# Designing a nanobody against a DUF1801 domain-containing protein

The target is a DUF1801 domain-containing protein from a Chitinophagaceae bacterium.

Target sequence: MPGNVDAYLFTLTDPQQIIANRLRLLLFELVPEIQEKLSFNIPFYHYFGMFCYINAIPDGIDLGFCRGKDLVEEFPHLESRNRAIVASVTLYSLTDIYEKEVRAMIVAAALWNEEAKKKKIPMVKKMKPLKESSR

Starting nanobody, numbered sequentially along the chain: QVQLVESGGGLVQPRGSLRLSCAASGFAVSKTLMSWYRQAPGKEREMVSTIGKTGKLINYSDSVKGRFTISRDNAKNTVYLHMNSLKPEDTAVYYCNAVLGYGSPWGQGTQVTVSS

The two are predicted to dock like this:
């Protein structure tokens, strides 16, 4: 069982391995302060809280953004799939990284995580605040 | 082929205003996440502001929030940074950046100097 992200990535087969390695490089390039840890048996990333994860799927990778639901209007390839706050993009090739705007997703998600943390916007909406905003 | 050209920098008094322009060619700003960064002498380049494709995803660093406004003109393929209430701490070279699928090209930068 891999004990760190390097070991985890080495165990993957292609196209999962080549996609995951490229995403890892992009994450550190675009978010230099990002923190990486193996959590829930997958690579997990923190930047102003929980940020994203790399999950192997059949023949590809699911890149999930922990506040990704807030970005779905900007990025059509992000799918919430009825999740409360997460939205993810599925990648079956290196070309998908480019065609599905993954670079822009990472930059936008990092900026949003920082803003949301500073504005104290909770990641989980299941518990309503004591006073709900009137509309 | 892809090119970003910043302009509008200069010397300005404290509390003054400037408008920076970033003229893009080889791609459409309306389909691209565009950012302004700045780099002061001896400091790392830092994000100033970002505008997304829809124009609704807009971010500002804390140091400029309330004083700077990012906007764009899709017809001119140009992104602007409207800087108000300028401070000596805003002195830097300002760079435009585009986040494309295959890279993140930068402009050559424009110098902003806030006196005193």
């Amino acid at each position: 069982m891999p004990g760190n992200v390097d070991a985890y990535l080495f165990t993957l087969t292609d196209p999962q391995q080549i996609i995951a390695n490229r995403l890892r490089l992009l994450l550190f390039e675009l978010v230099p302060e990002i923190q990486e840890k193996l959590s829930f048996n997958i690579p997990f990333y923190h930047y102003f809280g929980m940020f994203c994860y790399i999950n192997a799927i059949p023949d590809g990778i699911d890149l999930g953004f922990c506040r990704g639901k807030d970005l779905v209007e900007e990025f059509p390839h992000l799918e919430s799939r009825n999740r409360a706050i997460v939205a993810s993009v599925t990648l079956y090739s290196l070309t998908d990284i480019y065609e599905k705007e993954v670079r822009a997703m990472i930059v936008a998600a990092a900026l949003w995580n920082e803003e949301a943390k500073k504005k104290k916007i909770p990641m989980v909406k299941k518990m309503k605040p004591l006073k709900e905003s009137s509309r | 082929q892809v090119q970003l050209v910043e302009s509008g920098g200069g010397l300005v008094q404290p509390r003054g205003s400037l408008r920076l322009s970033c003229a893009a060619s080889g791609f459409a700003v309306s389909k691209t996440l565009m950012s302004w960064y700045r780099q002061a002498p001896g400091k790392e380049r830092e994000m100033v502001s970002t505008i997304g494709k829809t124009g609704k995803l807009i971010n500002y660093s804390d140091s400029v929030k309330g004083r700077f406004t990012i906007s764009r003109d899709n017809a001119k393929n140009t992104v602007y940074l409207h800087m108000n209430s300028l401070k000596p701490e805003d002195t830097a070279v300002y760079y435009c950046n585009a986040v494309l699928g295959y890279g993140s090209p930068w402009g050559q930068g424009t110098q902003v100097t806030v006196s005193s």

Every structure and binding effect described here is a computational prediction, not a measurement.

## Trial 1: Tyr102 to Asp

Under the substitution Tyr102 to Asp, in the binder's CDR3, predicted binding to the target is essentially unaffected. The tyrosine only grazes the target's Tyr98 and Arg103, and the aspartate does the same, forming no salt bridge with the arginine. Elsewhere, binder Lys53 loses a hydrogen bond to the backbone of target Glu74. Position 102 seems too peripheral for either ring or charge to matter much. The starting design remains the current lead.

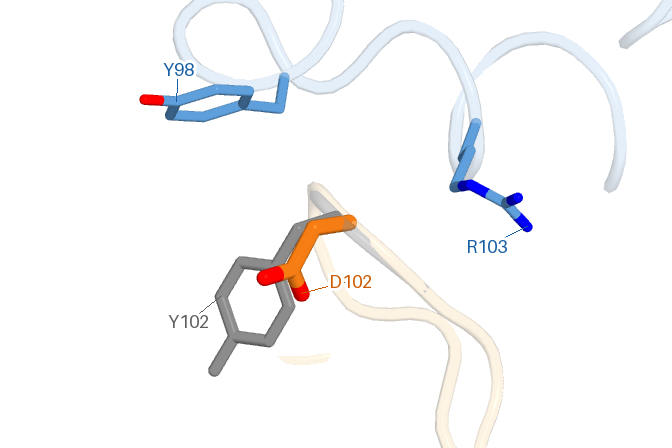
Tyr102 to Asp beside target Tyr98 and Arg103, with the old side chain in gray, the new one in orange and target residues in blue. Only one of the repeated predictions is pictured each time, with dashes for its possible hydrogen bonds; a bond that most other predictions lack is treated as absent in the text.

## Trial 2: Leu57 to Tyr

With Leu57 changed to Tyr in CDR2, the binder is predicted to bind the target much as before. The leucine rests against target Leu71 and Glu74. Tyrosine keeps both contacts, reaches Ala108 and hydrogen-bonds to that residue's backbone. Binder Asn59 also gains a hydrogen bond to the backbone of target Leu111, while binder Lys53 loses its bond to the backbone of target Glu74. The gains and the loss may offset each other, and the substitution is not adopted.

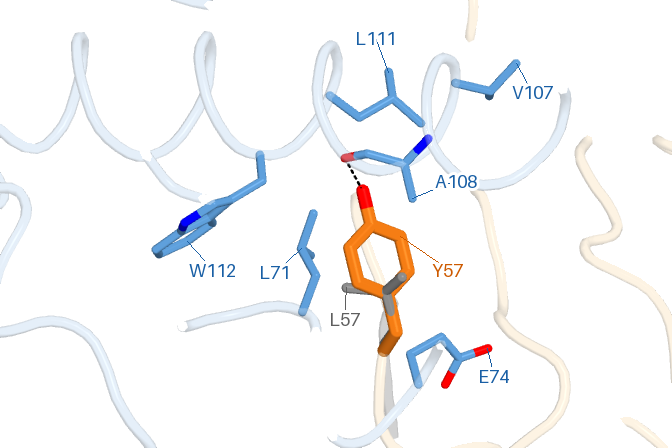
Leu57 to Tyr, with target Leu71, Glu74, Val107, Ala108, Leu111 and Trp112.

## Trial 3: Leu33 to Gln

After Leu33 to Gln in CDR1, the binder is expected to hold the target far more loosely than the current lead does. The leucine lies against target Ala108, on a largely nonpolar helical surface. The glutamine variant yields no reliable bound arrangement, so its contacts cannot be described. A plausible explanation is that a polar amide must shed water to enter this site and finds no partner in return. Leu33 stays.

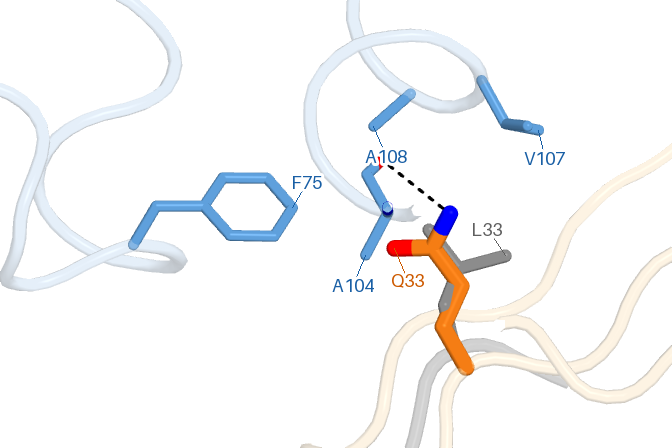
Leu33 to Gln, with target Phe75, Ala104, Val107 and Ala108.

## Trial 4: Asn59 to Ile

Under Asn59 to Ile, in CDR2, predicted binding is better. Both side chains touch target Leu111, but isoleucine offers it a sizeable hydrocarbon surface in place of a polar amide, which probably suits a leucine neighbor better. Binder Leu33 also picks up a contact with target Val107, while binder Ser104 loses its hydrogen bond to target Arg103. The Ile59 variant becomes the current lead.

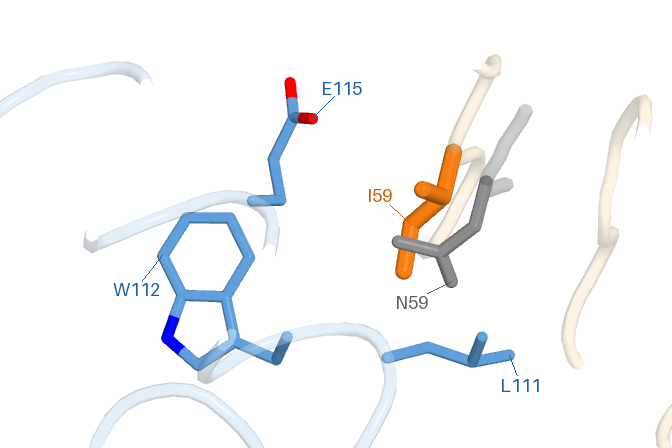
Asn59 to Ile, with target Leu111, Trp112 and Glu115.

## Trial 5: Lys53 to Arg

With Lys53 changed to Arg in CDR2, the binder is predicted to bind the target less readily. The lysine forms a salt bridge with target Glu101, lies along Glu74 and makes two hydrogen bonds to it, one through its own backbone and one to the glutamate's backbone. Arginine preserves the salt bridge and the first bond, but loses the second and leans on target Phe75 instead. Charge alone appears insufficient, perhaps because the broad guanidinium group fits less well than lysine's compact tip. Lys53 is retained.

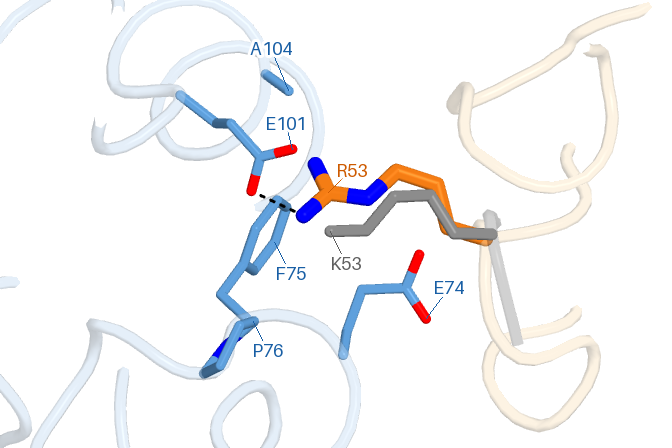
Lys53 to Arg, with target Glu74, Phe75, Pro76, Glu101 and Ala104.

## Trial 6: Gly52 to Arg

After Gly52 to Arg in CDR2, the modelled hold on the target is far looser than that of the current lead. Glycine makes only glancing contact with target Glu74. Arginine presses against Glu74 and Ala108 and forms a salt bridge with the glutamate, and binder Ser104 regains its hydrogen bond to target Arg103.

However, binder Thr54 loses its backbone hydrogen bond to target Glu74, and binder Leu57 loses contact with the same residue. The large side chain probably disrupts the loop's close fit around the glutamate, costing more than the salt bridge returns. Gly52 stays.

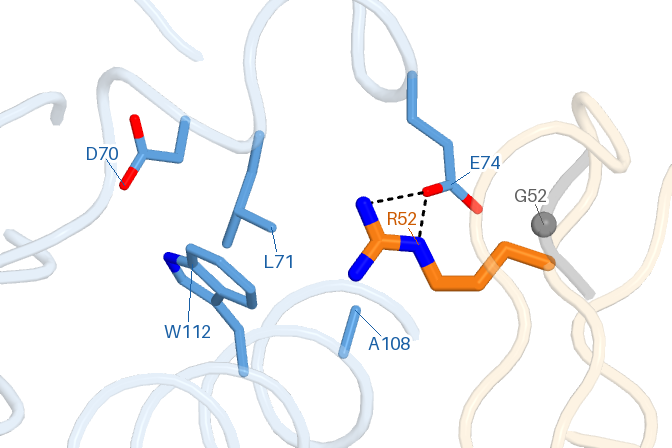
Gly52 to Arg, with target Asp70, Leu71, Glu74, Ala108 and Trp112.

## Trial 7: Thr50 to Met

Under Thr50 to Met, in CDR2, predicted binding is far worse. Methionine touches target Leu111 just as threonine does, and binder Ile59 gains a contact with target Trp112. These contacts do not explain the decline. One possibility is that the space beside the target's leucine accommodates a short side chain but is strained by a long one. The current lead keeps Thr50.

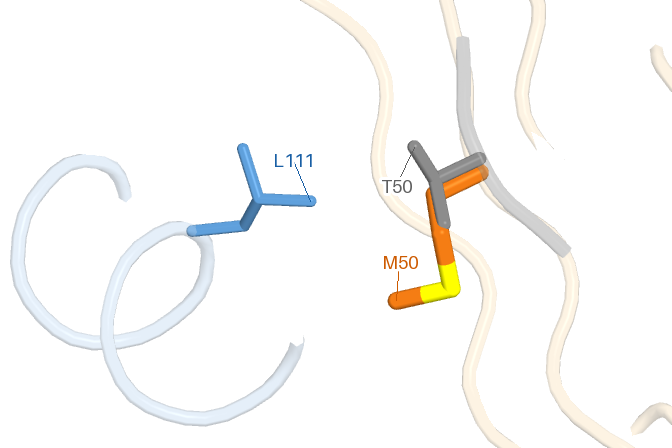
Thr50 to Met, with target Leu111.

## Trial 8: Lys56 to Ile

With Lys56 changed to Ile in CDR2, the binder is expected to bind the target less readily. The lysine, which forms a salt bridge with target Glu73 in the starting design, only brushes it in the current lead. Isoleucine makes closer contact, but it sets hydrocarbon against a carboxylate and removes a positive charge near two target glutamates, Glu73 and Glu74. Even a loosely placed lysine may provide useful attraction here, and Lys56 is kept.

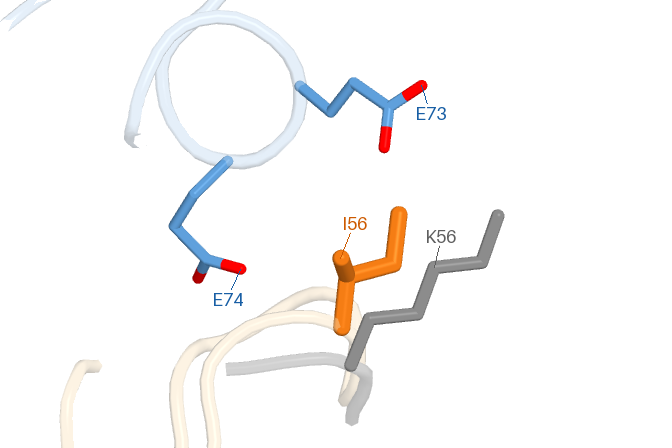
Lys56 to Ile, with target Glu73 and Glu74.

## Trial 9: Ile59 to Ala

After Ile59 to Ala, the binder is predicted to hold the target more loosely than the current lead does. Alanine still touches target Leu111, and binder Leu57 gains a contact with target Ala108. In the binder's framework, Asp62 moves away from the like-charged target Glu115, while Lys65 exchanges proximity to target Lys119 for proximity to Lys118. The likeliest cause of the decline is that a single methyl group buries too little surface, suggesting that position 59 needs bulk as well as nonpolar character. Ile59 stays.

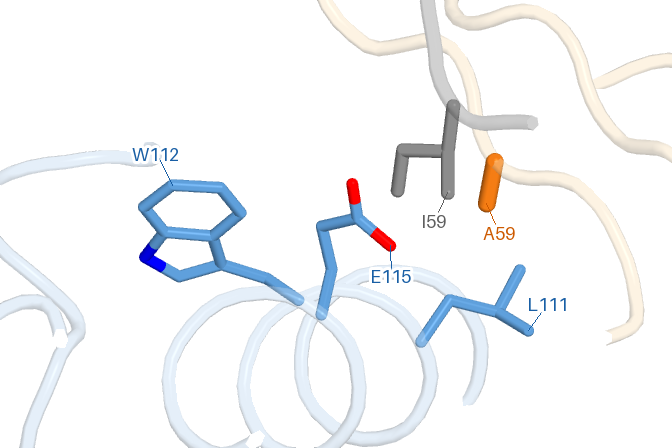
Ile59 to Ala, with target Leu111, Trp112 and Glu115.

## Trial 10: Leu33 to Ile

Under Leu33 to Ile, predicted binding is worse. Leucine contacts target Val107 and Ala108, whereas isoleucine keeps Ala108 but trades Val107 for Ala104. The two side chains are isomers, with isoleucine branching closer to the backbone. Taken with the glutamine result, this suggests that the site selects for shape as well as hydrophobicity. Leu33 is again retained.

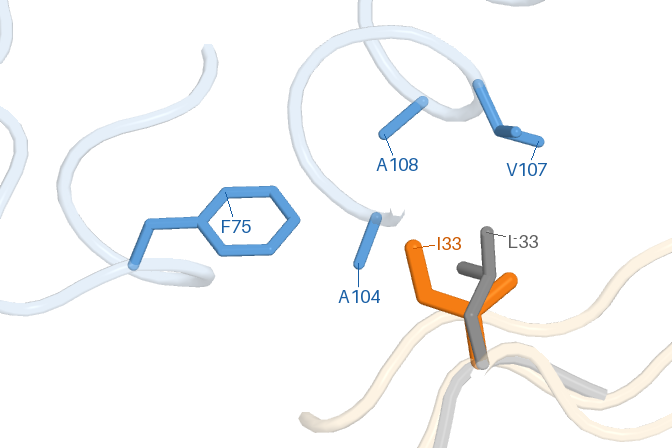
Leu33 to Ile, with target Phe75, Ala104, Val107 and Ala108.

## Trial 11: Leu57 to Tyr alongside Ile59

With Leu57 changed to Tyr in the current lead, the binder is now predicted to bind the target more readily. As in trial 2, tyrosine preserves the contacts with target Leu71 and Glu74, extends to Ala108 and hydrogen-bonds to its backbone. This time, binder Leu33 also gains a contact with target Ala104, binder Ser104 recovers its hydrogen bond to target Arg103, and no contact is lost.

The only sequence difference from trial 2 is Ile59 in place of Asn, so the tyrosine's benefit appears to depend on this neighbor, which may help the loop seat the larger ring. The design with Tyr57 and Ile59 becomes the current lead.

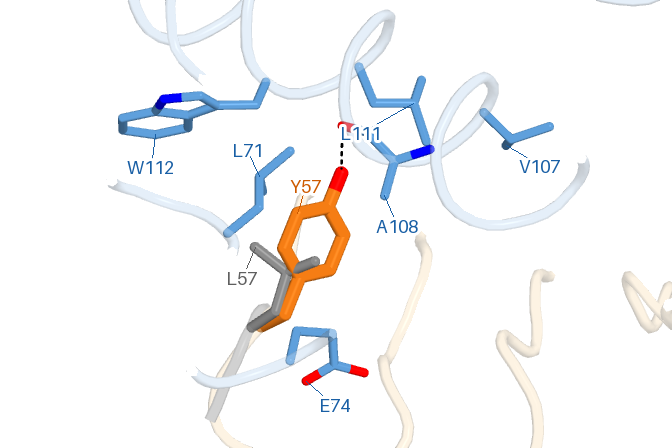
Leu57 to Tyr, with target Leu71, Glu74, Val107, Ala108, Leu111 and Trp112.

## Trial 12: Ser104 to Asp

After Ser104 to Asp in CDR3, the binder is expected to hold the target about as tightly as the current lead does. Serine's hydrogen bond to target Arg103 becomes a salt bridge, but the new carboxylate also lies near target Glu29. Attraction and repulsion plausibly cancel, so Ser104 stays.

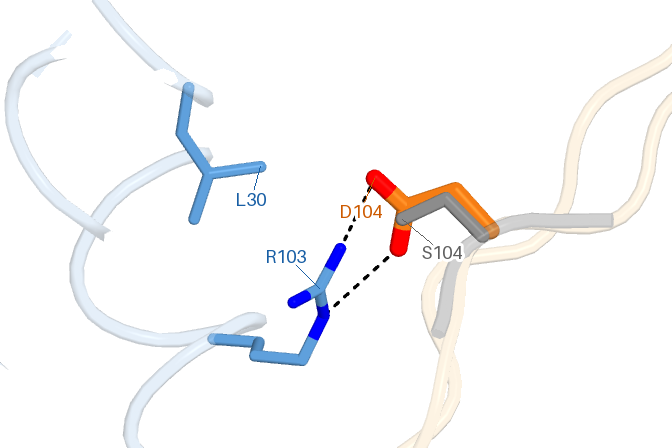
Ser104 to Asp, with target Leu30 and Arg103.

## Trial 13: Ile59 to Met

Under Ile59 to Met, predicted binding is essentially unchanged. In the current lead, the isoleucine now rests against target Glu115. Methionine keeps that contact and adds Trp112, without evident benefit. Together with the asparagine and alanine results, this suggests that a sizeable nonpolar side chain matters more here than its exact shape. Ile59 is retained.

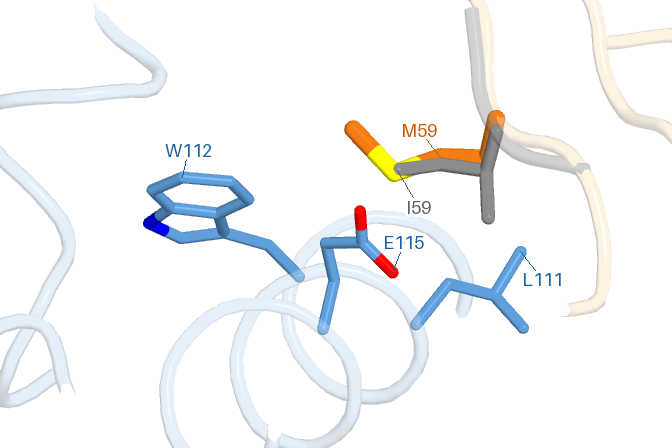
Ile59 to Met, with target Leu111, Trp112 and Glu115.

## Trial 14: Gly103 to Ser

With Gly103 changed to Ser in CDR3, the binder is predicted to bind the target more readily. Glycine and serine both merely skim the target's Arg103, so the contacts do not account for the gain. Serine allows fewer backbone conformations and may steady the loop in its bound shape. The substitution joins Tyr57 and Ile59 in the current lead.

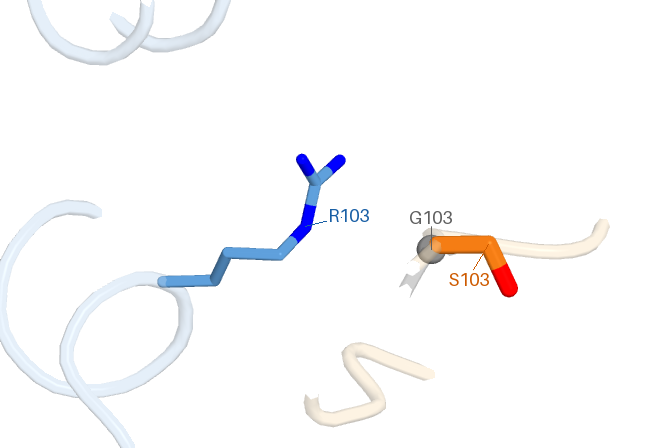
Binder Gly103 to Ser, with target Arg103.

## Trial 15: Ser104 to Trp

After Ser104 to Trp, the binder's predicted hold on the target is looser than that of the current lead. Tryptophan gives up serine's hydrogen bond to target Arg103 and lies against target Leu30 instead. Binder Gly101 gains a backbone hydrogen bond to the arginine, but this apparently does not compensate. Since serine and aspartate perform similarly, the position seems to prefer a small polar partner for the arginine. Ser104 stays.

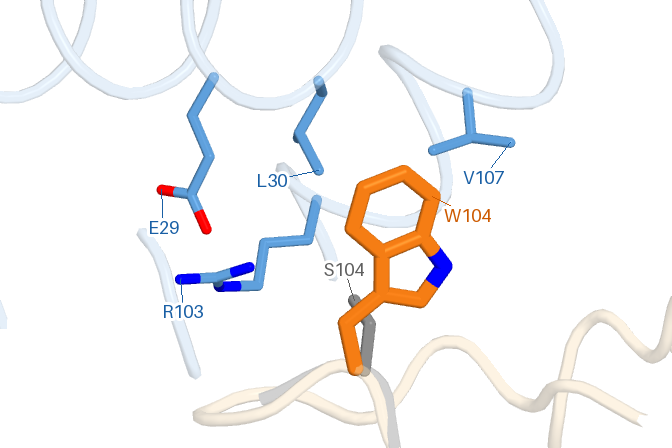
Ser104 to Trp, with target Glu29, Leu30, Arg103 and Val107.

## The final design

The best design carries Asn59 to Ile, Leu57 to Tyr and Gly103 to Ser. It is predicted to bind far better than the starting nanobody, and its interface is modelled with confidence.

Final sequence: QVQLVESGGGLVQPRGSLRLSCAASGFAVSKTLMSWYRQAPGKEREMVSTIGKTGKYIIYSDSVKGRFTISRDNAKNTVYLHMNSLKPEDTAVYYCNAVLGYSSPWGQGTQVTVSS

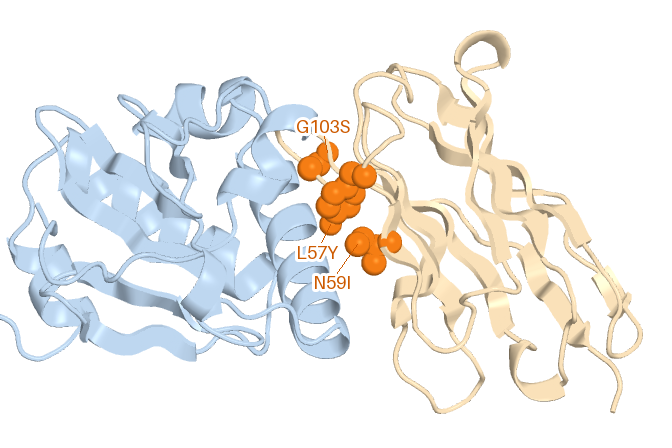
The final complex, with the target in pale blue, the binder in pale orange and the side chains that differ from the start as orange spheres.

## What this target wants from a binder

The predictions favor close-fitting cover for the target's helical surface at Ala104, Val107, Ala108 and Leu111. Binder Leu33, Met47, Thr50 and Val99 supply it, with leucine preferred at 33 and a short side chain at 50. Binder position 59 favors a sizeable nonpolar residue, and with isoleucine there, Tyr57 usefully spans target Leu71, Glu74 and Ala108.

The target's acidic residues favor polar and positive partners. Binder Lys53 and Thr54 hydrogen-bond to target Glu74, with Gly52 leaving room, while binder Lys53 and Lys56 pair with target Glu101 and Glu73. Framework Asp62 and Lys65 add salt bridges to target Lys118 and Glu115. In CDR3, the predictions favor serine at 103 and a small polar residue at 104 facing the target's Arg103.

The substitutions to avoid in the binder are those that add bulk at 50, 52 or 104, alter the polarity or branching of Leu33, replace Lys53 with arginine, make position 56 nonpolar or shrink position 59.